Shaping an antibody against a RES domain-containing protein

How can one binder accommodate charged arginines, exposed hydrophobic side chains and a loop with open backbone groups, all close together? That is the problem posed by this site on a RES domain-containing protein from Rhodococcus.

Target sequence: MRDVTSEARRFGILLPTAITDRAWKHTIAWPEADDALRCETGRAWTVLAHAARALLRAQSLGAAGLQLFNFTPAPALDGEDLLTLGIEIGSGDTEELVVTITTAADH

Starting antibody Fv: VH: QVELVQSGAEVKKPGESLKISCKGSGYDVADFRIGWVRQAPGKGLEWMGIIWSALDVIRYSPSFQGQVTISADKSISTAYLQWSSLKASDTAMYYCATGDRKIQSLLYWGQGTLVTVSS VL: DIALTQPASVSGSPGQSITISCTGTSSDVRLYKGLSWYQQHPGKAPKLMIYDVSKRPSGVSNRFSGSKSGNTASLTISGLQAEDEADYYCSSTGIIATYEVFGGGTKLTVL

A model of the two together, with the target as the first chain:
């Protein structure tokens, strides 16, 4: 789990927010060390912007549980196209509400 | 440090169009977002909607959906609120407002634009 | 479906404490981190006094405090002063800060 709470607030997500290690590796991690900071920042912001839109849709519809969203990473690796992640609100270790961003394999 | 400056007061007749503006300064353009709040004379605050460039979102309160258009020109950090055909009931003070990276509530407010619509 | 209810008015004497209530009609998560209080003097833009239930922006007196119990939030003003006479609005954004709901407002009179 990676804590992205401060980054998520940039996109209006007001709850503690985490991304699973599998989701990070699949959609954010950048293989080349030279560009990793710049590219991972852009890819993380892309994930979080789409995650925020998915939560907004769920909130306006009164929907609960896992919400899926599609996005194209920016910047993209060769062969990357439309990817899918999930987002949900659950209880954290202290019973406070938290947002978790996951892959299908995390379920 | 963030400042929102709105266009001046307007006096209009029913049926006329209007576009008012809110120019922001003092923040990262990537964080550009502007909410609109209406206050009819002697009444409370009403949320109208928001444009938020980082989310690529324009969202309206249900009461204002289809009644106004929210838009922006990010190159000059300016948001707009627009009516195609004003009604007398559109007479109100209109505020633009935003937060910052830490405080998402409406921390910074424009000075307001008074719109008067009368025959 | 989300509404915030406030008393129409409250009053107090200088030096006293007063509390303004704000009750939501829903028990959903929208009253969590997005709850705010705004002060508005006549002819002026609103000013943010409290955000995230209980936090004060820079420059807001510690005489203003916020709290929440269940679906009811409270703004408490201690050491009441004449300049505190204003309208006060609660608001909530839910979990995404792209949307506000304002309460109907409370007129505070300082006697």
């Amino acid at each position: 789990m990676r804590d992205v709470t401060s980054e998520a607030r940039r996109f209006g997500i007001l709850l503690p927010t985490a991304i699973t290690d599998r989701a990070w590796k699949h959609t954010i991690a950048w293989p080349e060390a030279d560009d990793a900071l710049r590219c991972e920042t852009g890819r993380a912001w892309t994930v979080l912007a789409h995650a925020a839109r998915a939560l907004l849709r769920a909130q306006s519809l009164g929907a609960a549980g896992l919400q899926l969203f599609n996005f194209t990473p920016a910047p993209a690796l060769d062969g990357e196209d439309l990817l899918t992640l999930g987002i949900e609100i659950g209880s954290g270790d202290t019973e406070e509400l938290v947002v978790t961003i996951t892959t299908a394999a995390d379920h | 440090q963030v400042e929102l400056v709105q266009s001046g007061a307007e006096v209009k007749k029913p049926g006329e169009s209007l576009k008012i503006s809110c120019k922001g300064s003092g923040y990262d353009v990537a964080d550009f977002r502007i909410g609109w709040v209406r206050q009819a004379p002697g009444k409370g605050l009403e949320w109208m909607g928001i444009i938020w460039s980082a989310l690529d979102v324009i969202r309206y309160s249900p009461s204002f959906q289809g009644q106004v258009t929210i838009s922006a020109d990010k190159s000059i950090s300016t948001a707009y609120l627009q009516w195609s055909s004003l009604k007398a009931s559109d007479t109100a003070m209109y505020y633009c407002a935003t937060g910052d990276r830490k405080i998402q509530s409406l921390l910074y407010w424009g000075q307001g634009t008074l719109v008067t619509v009368s025959s | 479906d989300i509404a915030l209810t406030q008393p129409a008015s409250v009053s107090g004497s200088p030096g006293q404490s007063i509390t303004i209530s704000c009750t939501g009609t829903s028990s959903d998560v929208r009253l969590y981190k997005g709850l705010s209080w705004y002060q508005q003097h006549p002819g002026k833009a609103p000013k943010l006094m409290i955000y995230d239930v209980s936090k004060r922006p820079s420059g807001v007196s510690n005489r203003f405090s916020g709290s929440k119990s269940g679906n009811t939030a409270s703004l408490t003003i201690s050491g009441l002063q004449a300049e505190d006479e204003a309208d006060y609005y609660c608001s909530s954004t839910g979990i995404i800060a792209t949307y506000e709901v304002f309460g109907g407002g409370t007129k505070l009179t300082v006697l």

All structures and outcomes here are computed predictions, not laboratory measurements. H: and L: mark the antibody's heavy and light chains, each numbered sequentially, and unprefixed residues belong to the target. Each round modifies the current lead, the best design so far, and its changes are kept only if they improve on it.

Problem: What follows from A to F at position H:54 and G to T at position L:94?

Solution: Predicted affinity decreases. H:A54 rests against F11, while L:G94 grazes L14 and Q59. Both replacements are larger, so crowding is plausible, but the variant has no reliable pose to confirm it.

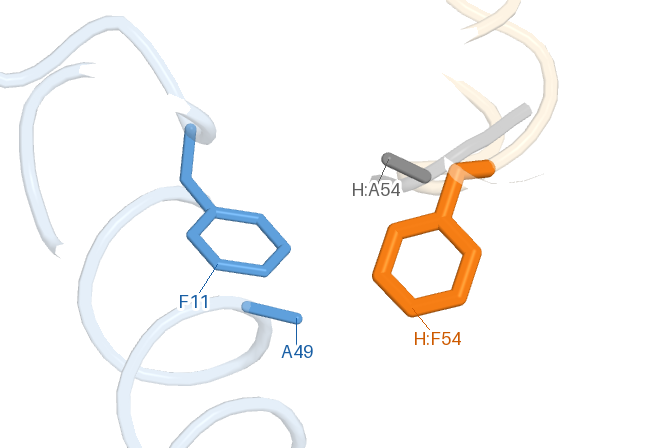
A to F at position H:54 near F11 and A49, with the old side chain gray, the new orange and target residues blue. Dashes in these pictures mark polar contacts in a single prediction; the description keeps to bonds found in a majority of the models.

Problem: How about R to Y at position H:101 with D to Q at position L:52?

Solution: The modelled interface deteriorates sharply, leaving no dependable pose. Tyrosine removes a positive charge near R10, but glutamine cannot keep the salt bridge from L:D52 to R9. That loss may outweigh any relief from repulsion.

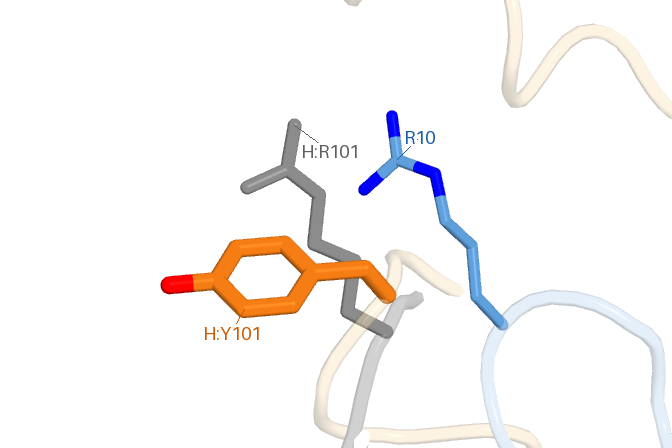
R to Y at position H:101, beside R10.

Problem: What about R to P at position H:101 with Q to L at position H:104?

Solution: Predicted affinity increases, and both changes enter the current lead. Proline removes the like charge near R10 and only brushes the two arginines. H:L104 trades a hydrogen bond to the R9 backbone for packing against R9 and G12, and still meets L14. Less repulsion, broader packing or both could explain the gain.

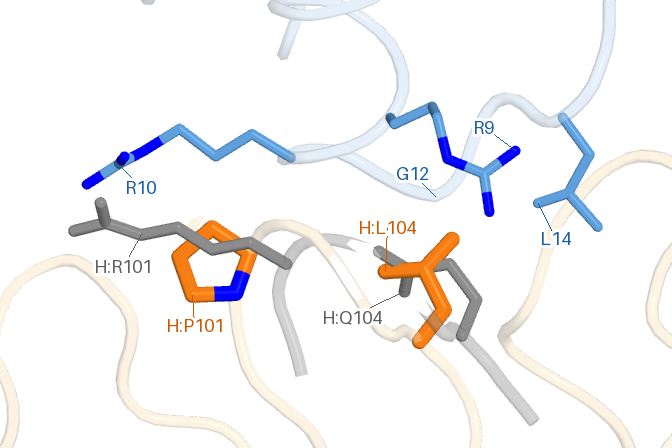
Q to L at position H:104 and R to P at position H:101, with R9, R10, G12 and L14.

Problem: What comes of R to Y at position H:59 and D to N at position L:52?

Solution: The pair is predicted to diminish binding greatly, and its placement is uncertain. H:R59 lies against L56 in the current lead. Asparagine preserves aspartate's size but not its charge, again suggesting that the R9 salt bridge matters.

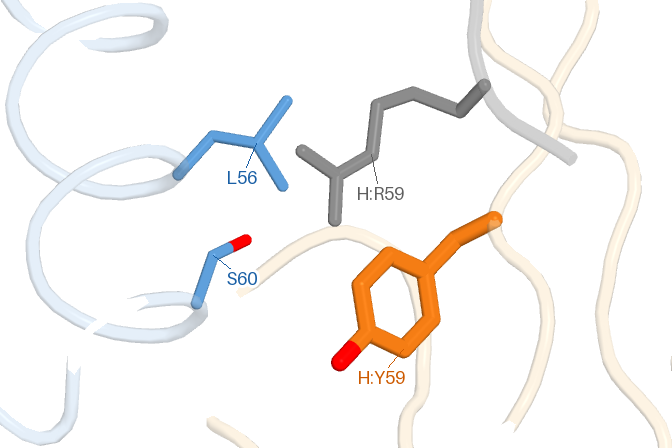
R to Y at position H:59, near L56 and S60.

Problem: And R to T at position H:59 with G to T at position L:34?

Solution: Predicted affinity decreases steeply, with no trustworthy pose. Threonine may fall short of L56 at H:59, or crowd L14, which L:G34 just touches.

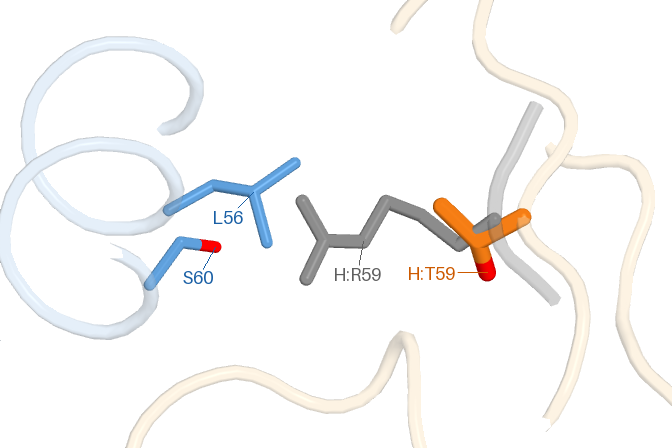
R to T at position H:59, near L56 and S60.

Problem: What do A to L at position H:54 and I to V at position H:103 do?

Solution: The modelled interface improves, and both are kept. H:L54 retains the F11 contact and adds a backbone hydrogen bond to R53, although H:L104 slips off G12 and L14. Neither residue at H:103 steadily touches the target. Leucine may fit the hydrophobic patch better, but an indirect effect of valine remains possible.

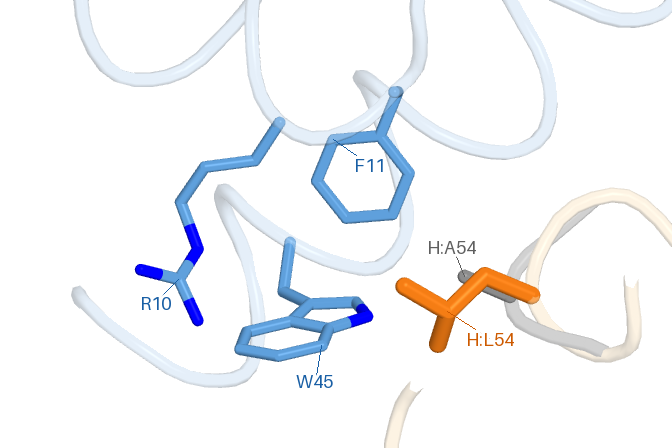
A to L at position H:54, with R10, F11 and W45.

Problem: How do W to F at position H:52 and K to E at position H:102 fare?

Solution: They are predicted to boost binding and join the current lead. The smaller ring still covers F11 and G12. Where lysine only grazed R9, H:E102 makes a backbone hydrogen bond to it, as H:P101 now does. H:R59 also gains a hydrogen bond to S60, and H:L55 reaches A52. Reversing the charge plausibly suits the nearby arginines.

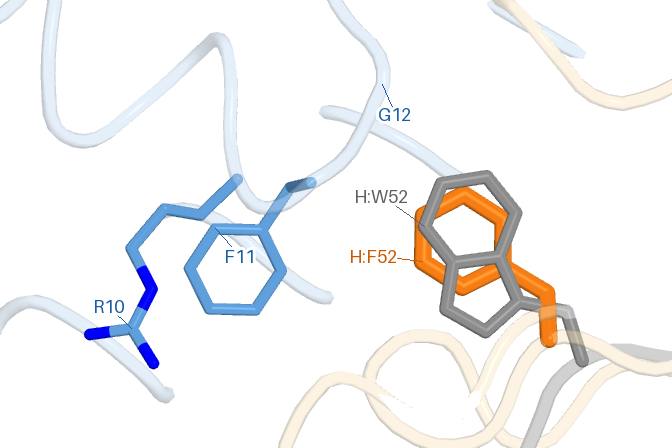
W to F at position H:52, with R10, F11 and G12.

Problem: What happens with L to D at position H:54 and G to R at position L:94?

Solution: Predicted affinity decreases greatly, and no clear pose emerges. H:L54 by now nestles against R10, F11 and W45. Aspartate probably suits those aromatic rings poorly, and arginine may not fit where glycine sat.

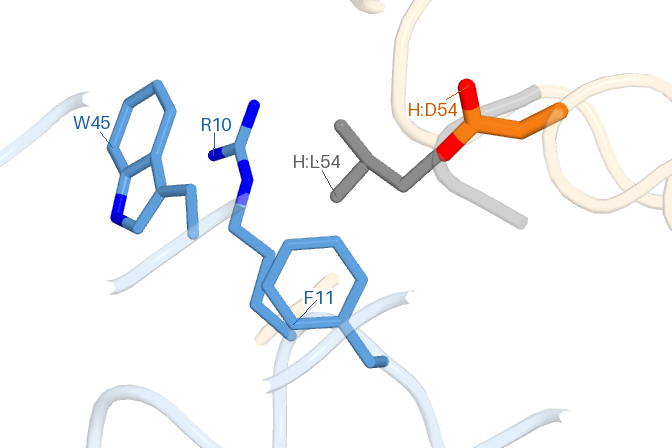
L to D at position H:54, with R10, F11 and W45.

Problem: What about V to L at position H:57 with I to V at position L:95?

Solution: Predicted affinity holds about level, so the current lead stays. L:V95 keeps isoleucine's backbone hydrogen bonds to L14 and Q59 and its packing against L15 and I89. H:L57 gains contact with L56, perhaps offset as H:L55 leaves A52 and H:R59 loses its S60 bond.

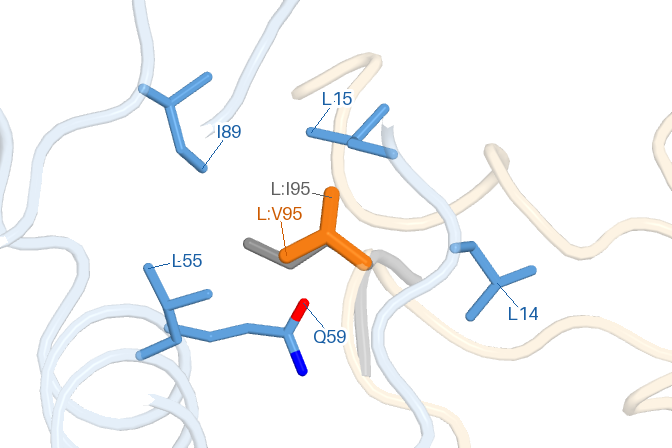
I to V at position L:95, with L14, L15, L55, Q59 and I89.

Problem: What results from L to I at position L:31 and G to A at position L:94?

Solution: The modelled interface deteriorates. Isoleucine, which branches closer to the backbone, loses leucine's contact with Q59, while alanine adds no firm contact. H:L55 and L:I96 both leave A52, suggesting a shift in the overall fit.

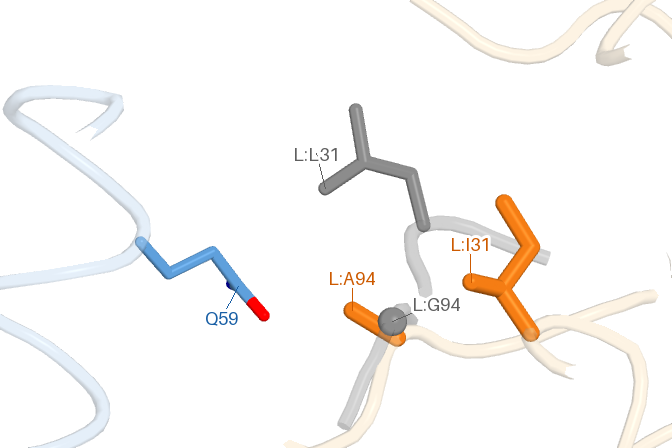
G to A at position L:94 and L to I at position L:31, near Q59.

Problem: How about L to P at position H:55 with L to V at position L:31?

Solution: A large decrease in predicted affinity follows, without a reliable pose. H:L55 contacts F11 and A52 and forms a backbone hydrogen bond to R53, an arrangement proline could distort. Valine may also miss Q59.

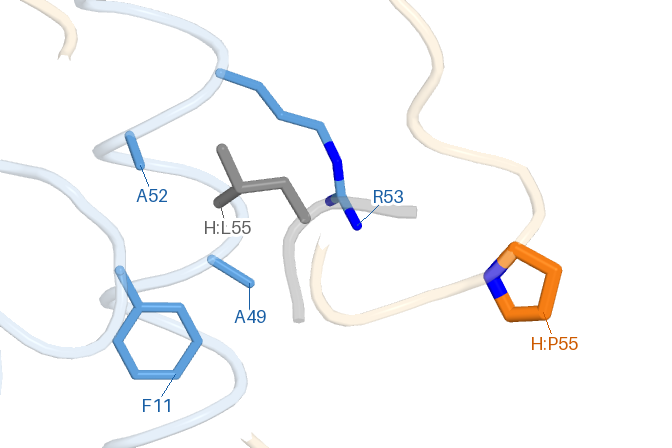
L to P at position H:55, overlaid on the earlier pose, with F11, A49, A52 and R53.

Problem: What do F to A at position H:52 and L to K at position H:55 bring?

Solution: They are predicted to diminish binding. Alanine gives up F11 and G12. Lysine stretches along F11, W45 and A49 and hydrogen-bonds to T46, but this apparently cannot repay the losses, which include the S60 bond and the L:D52 salt bridge.

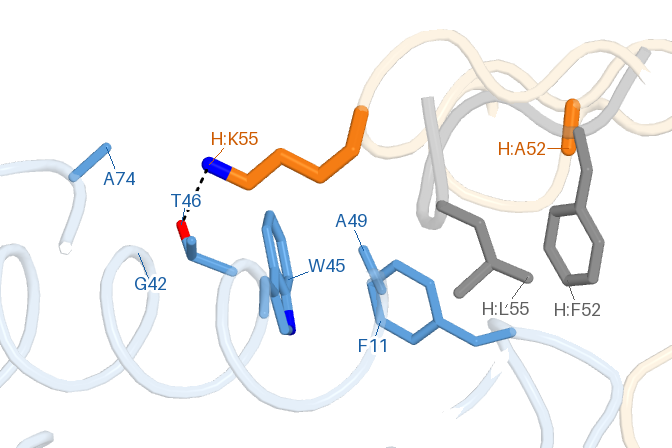
L to K at position H:55 and F to A at position H:52 near F11, W45, T46 and A49, with the old binder overlaid on the new pose.

Problem: What follows from D to W at position H:56 and I to S at position L:96?

Solution: The modelled interface deteriorates severely, and the pose is unresolved. Small, polar serine probably cannot replace isoleucine's packing against A52 and L56. Tryptophan also adds bulk where H:D56 merely skims R53.

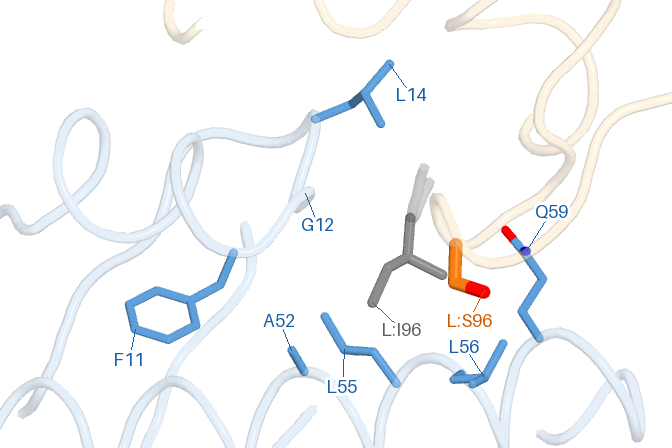
I to S at position L:96, overlaid on the earlier pose, near A52, L55, L56 and Q59.

Problem: How do L to V at position H:54 and R to L at position H:59 fare?

Solution: Predicted affinity decreases sharply. The shorter valine loses R10, F11 and W45. H:L59 meets R53 and L56 but cannot hydrogen-bond to S60, and light-chain packing loosens too. Hydrophobicity seems insufficient without reach.

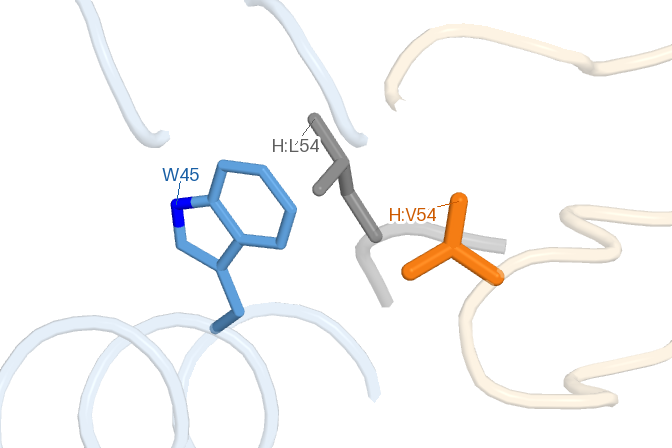
L to V at position H:54 near W45, with the old binder overlaid on the new pose.

Problem: What about P to D at position H:101 with I to N at position L:96?

Solution: This pair is predicted to diminish binding greatly. Despite its charge, aspartate forms no salt bridge with R9 or R10, and proline's contacts fade. Asparagine hydrogen-bonds to Q59 but abandons A52 and L56, while L:I95 loses its own Q59 bond. That looks a poor trade for hydrophobic packing.

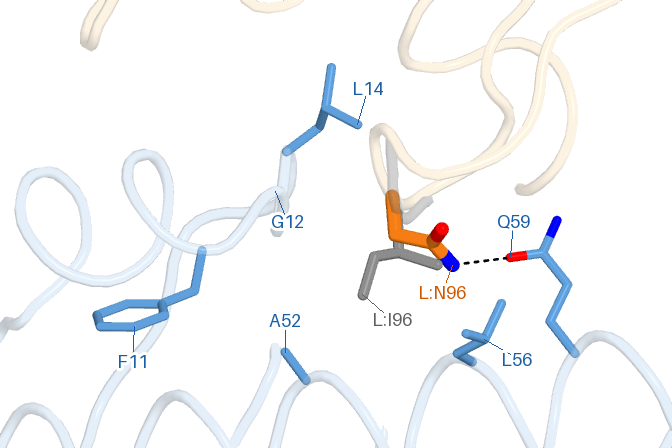
I to N at position L:96, near A52, L56 and Q59.

Problem: What comes of P to L at position H:101 and D to R at position L:52?

Solution: Predicted affinity decreases. Leucine keeps the R10 contact but loses the backbone bond to R9. L:R52 reaches L14, yet puts a positive charge beside R9. H:E102 swaps its backbone bond for a salt bridge with R9, perhaps cushioning the loss.

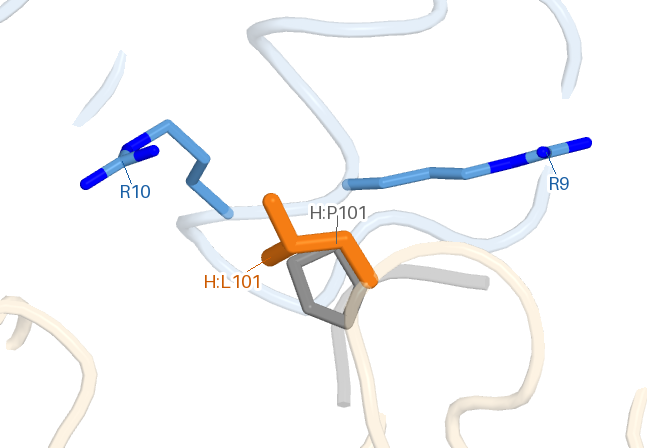
P to L at position H:101, with R9 and R10.

The best design comes from the seventh round and carries H:F52, H:L54, H:P101, H:E102, H:V103 and H:L104. Its predicted affinity is far above the starting design's, with moderate confidence in the modelled interface.

Final sequence: VH: QVELVQSGAEVKKPGESLKISCKGSGYDVADFRIGWVRQAPGKGLEWMGIIFSLLDVIRYSPSFQGQVTISADKSISTAYLQWSSLKASDTAMYYCATGDPEVLSLLYWGQGTLVTVSS VL: DIALTQPASVSGSPGQSITISCTGTSSDVRLYKGLSWYQQHPGKAPKLMIYDVSKRPSGVSNRFSGSKSGNTASLTISGLQAEDEADYYCSSTGIIATYEVFGGGTKLTVL

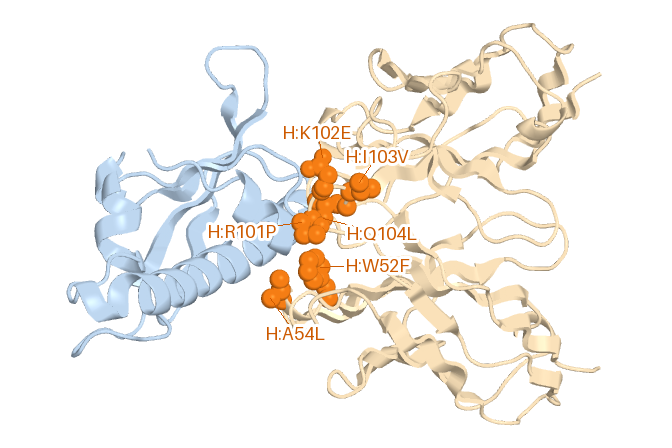
The final complex, with the target pale blue, the binder pale orange and changed side chains as orange spheres.

Because changes came in pairs, preferences at single positions are inferences. Around R9 and R10, the predictions favor acidic or neutral partners: salt bridges from H:D28, H:D31 and L:D52, backbone bonds at H:P101 and H:E102, and packing from H:L104. Around F11, they favor a ring at H:52 and leucines at H:54 and H:55.

Along the target's helix, they favor hydrophobic L:I96 against A52 and L56, long H:R59 reaching S60, and L:L31 against Q59. L:I95 and L:A97 hold the target loop backbone to backbone, with valine apparently tolerated at L:95. They disfavor designs that remove the acid at L:52, make L:96 polar, shorten H:L54, replace H:R59, put proline at H:55 or enlarge the glycines at L:34 and L:94.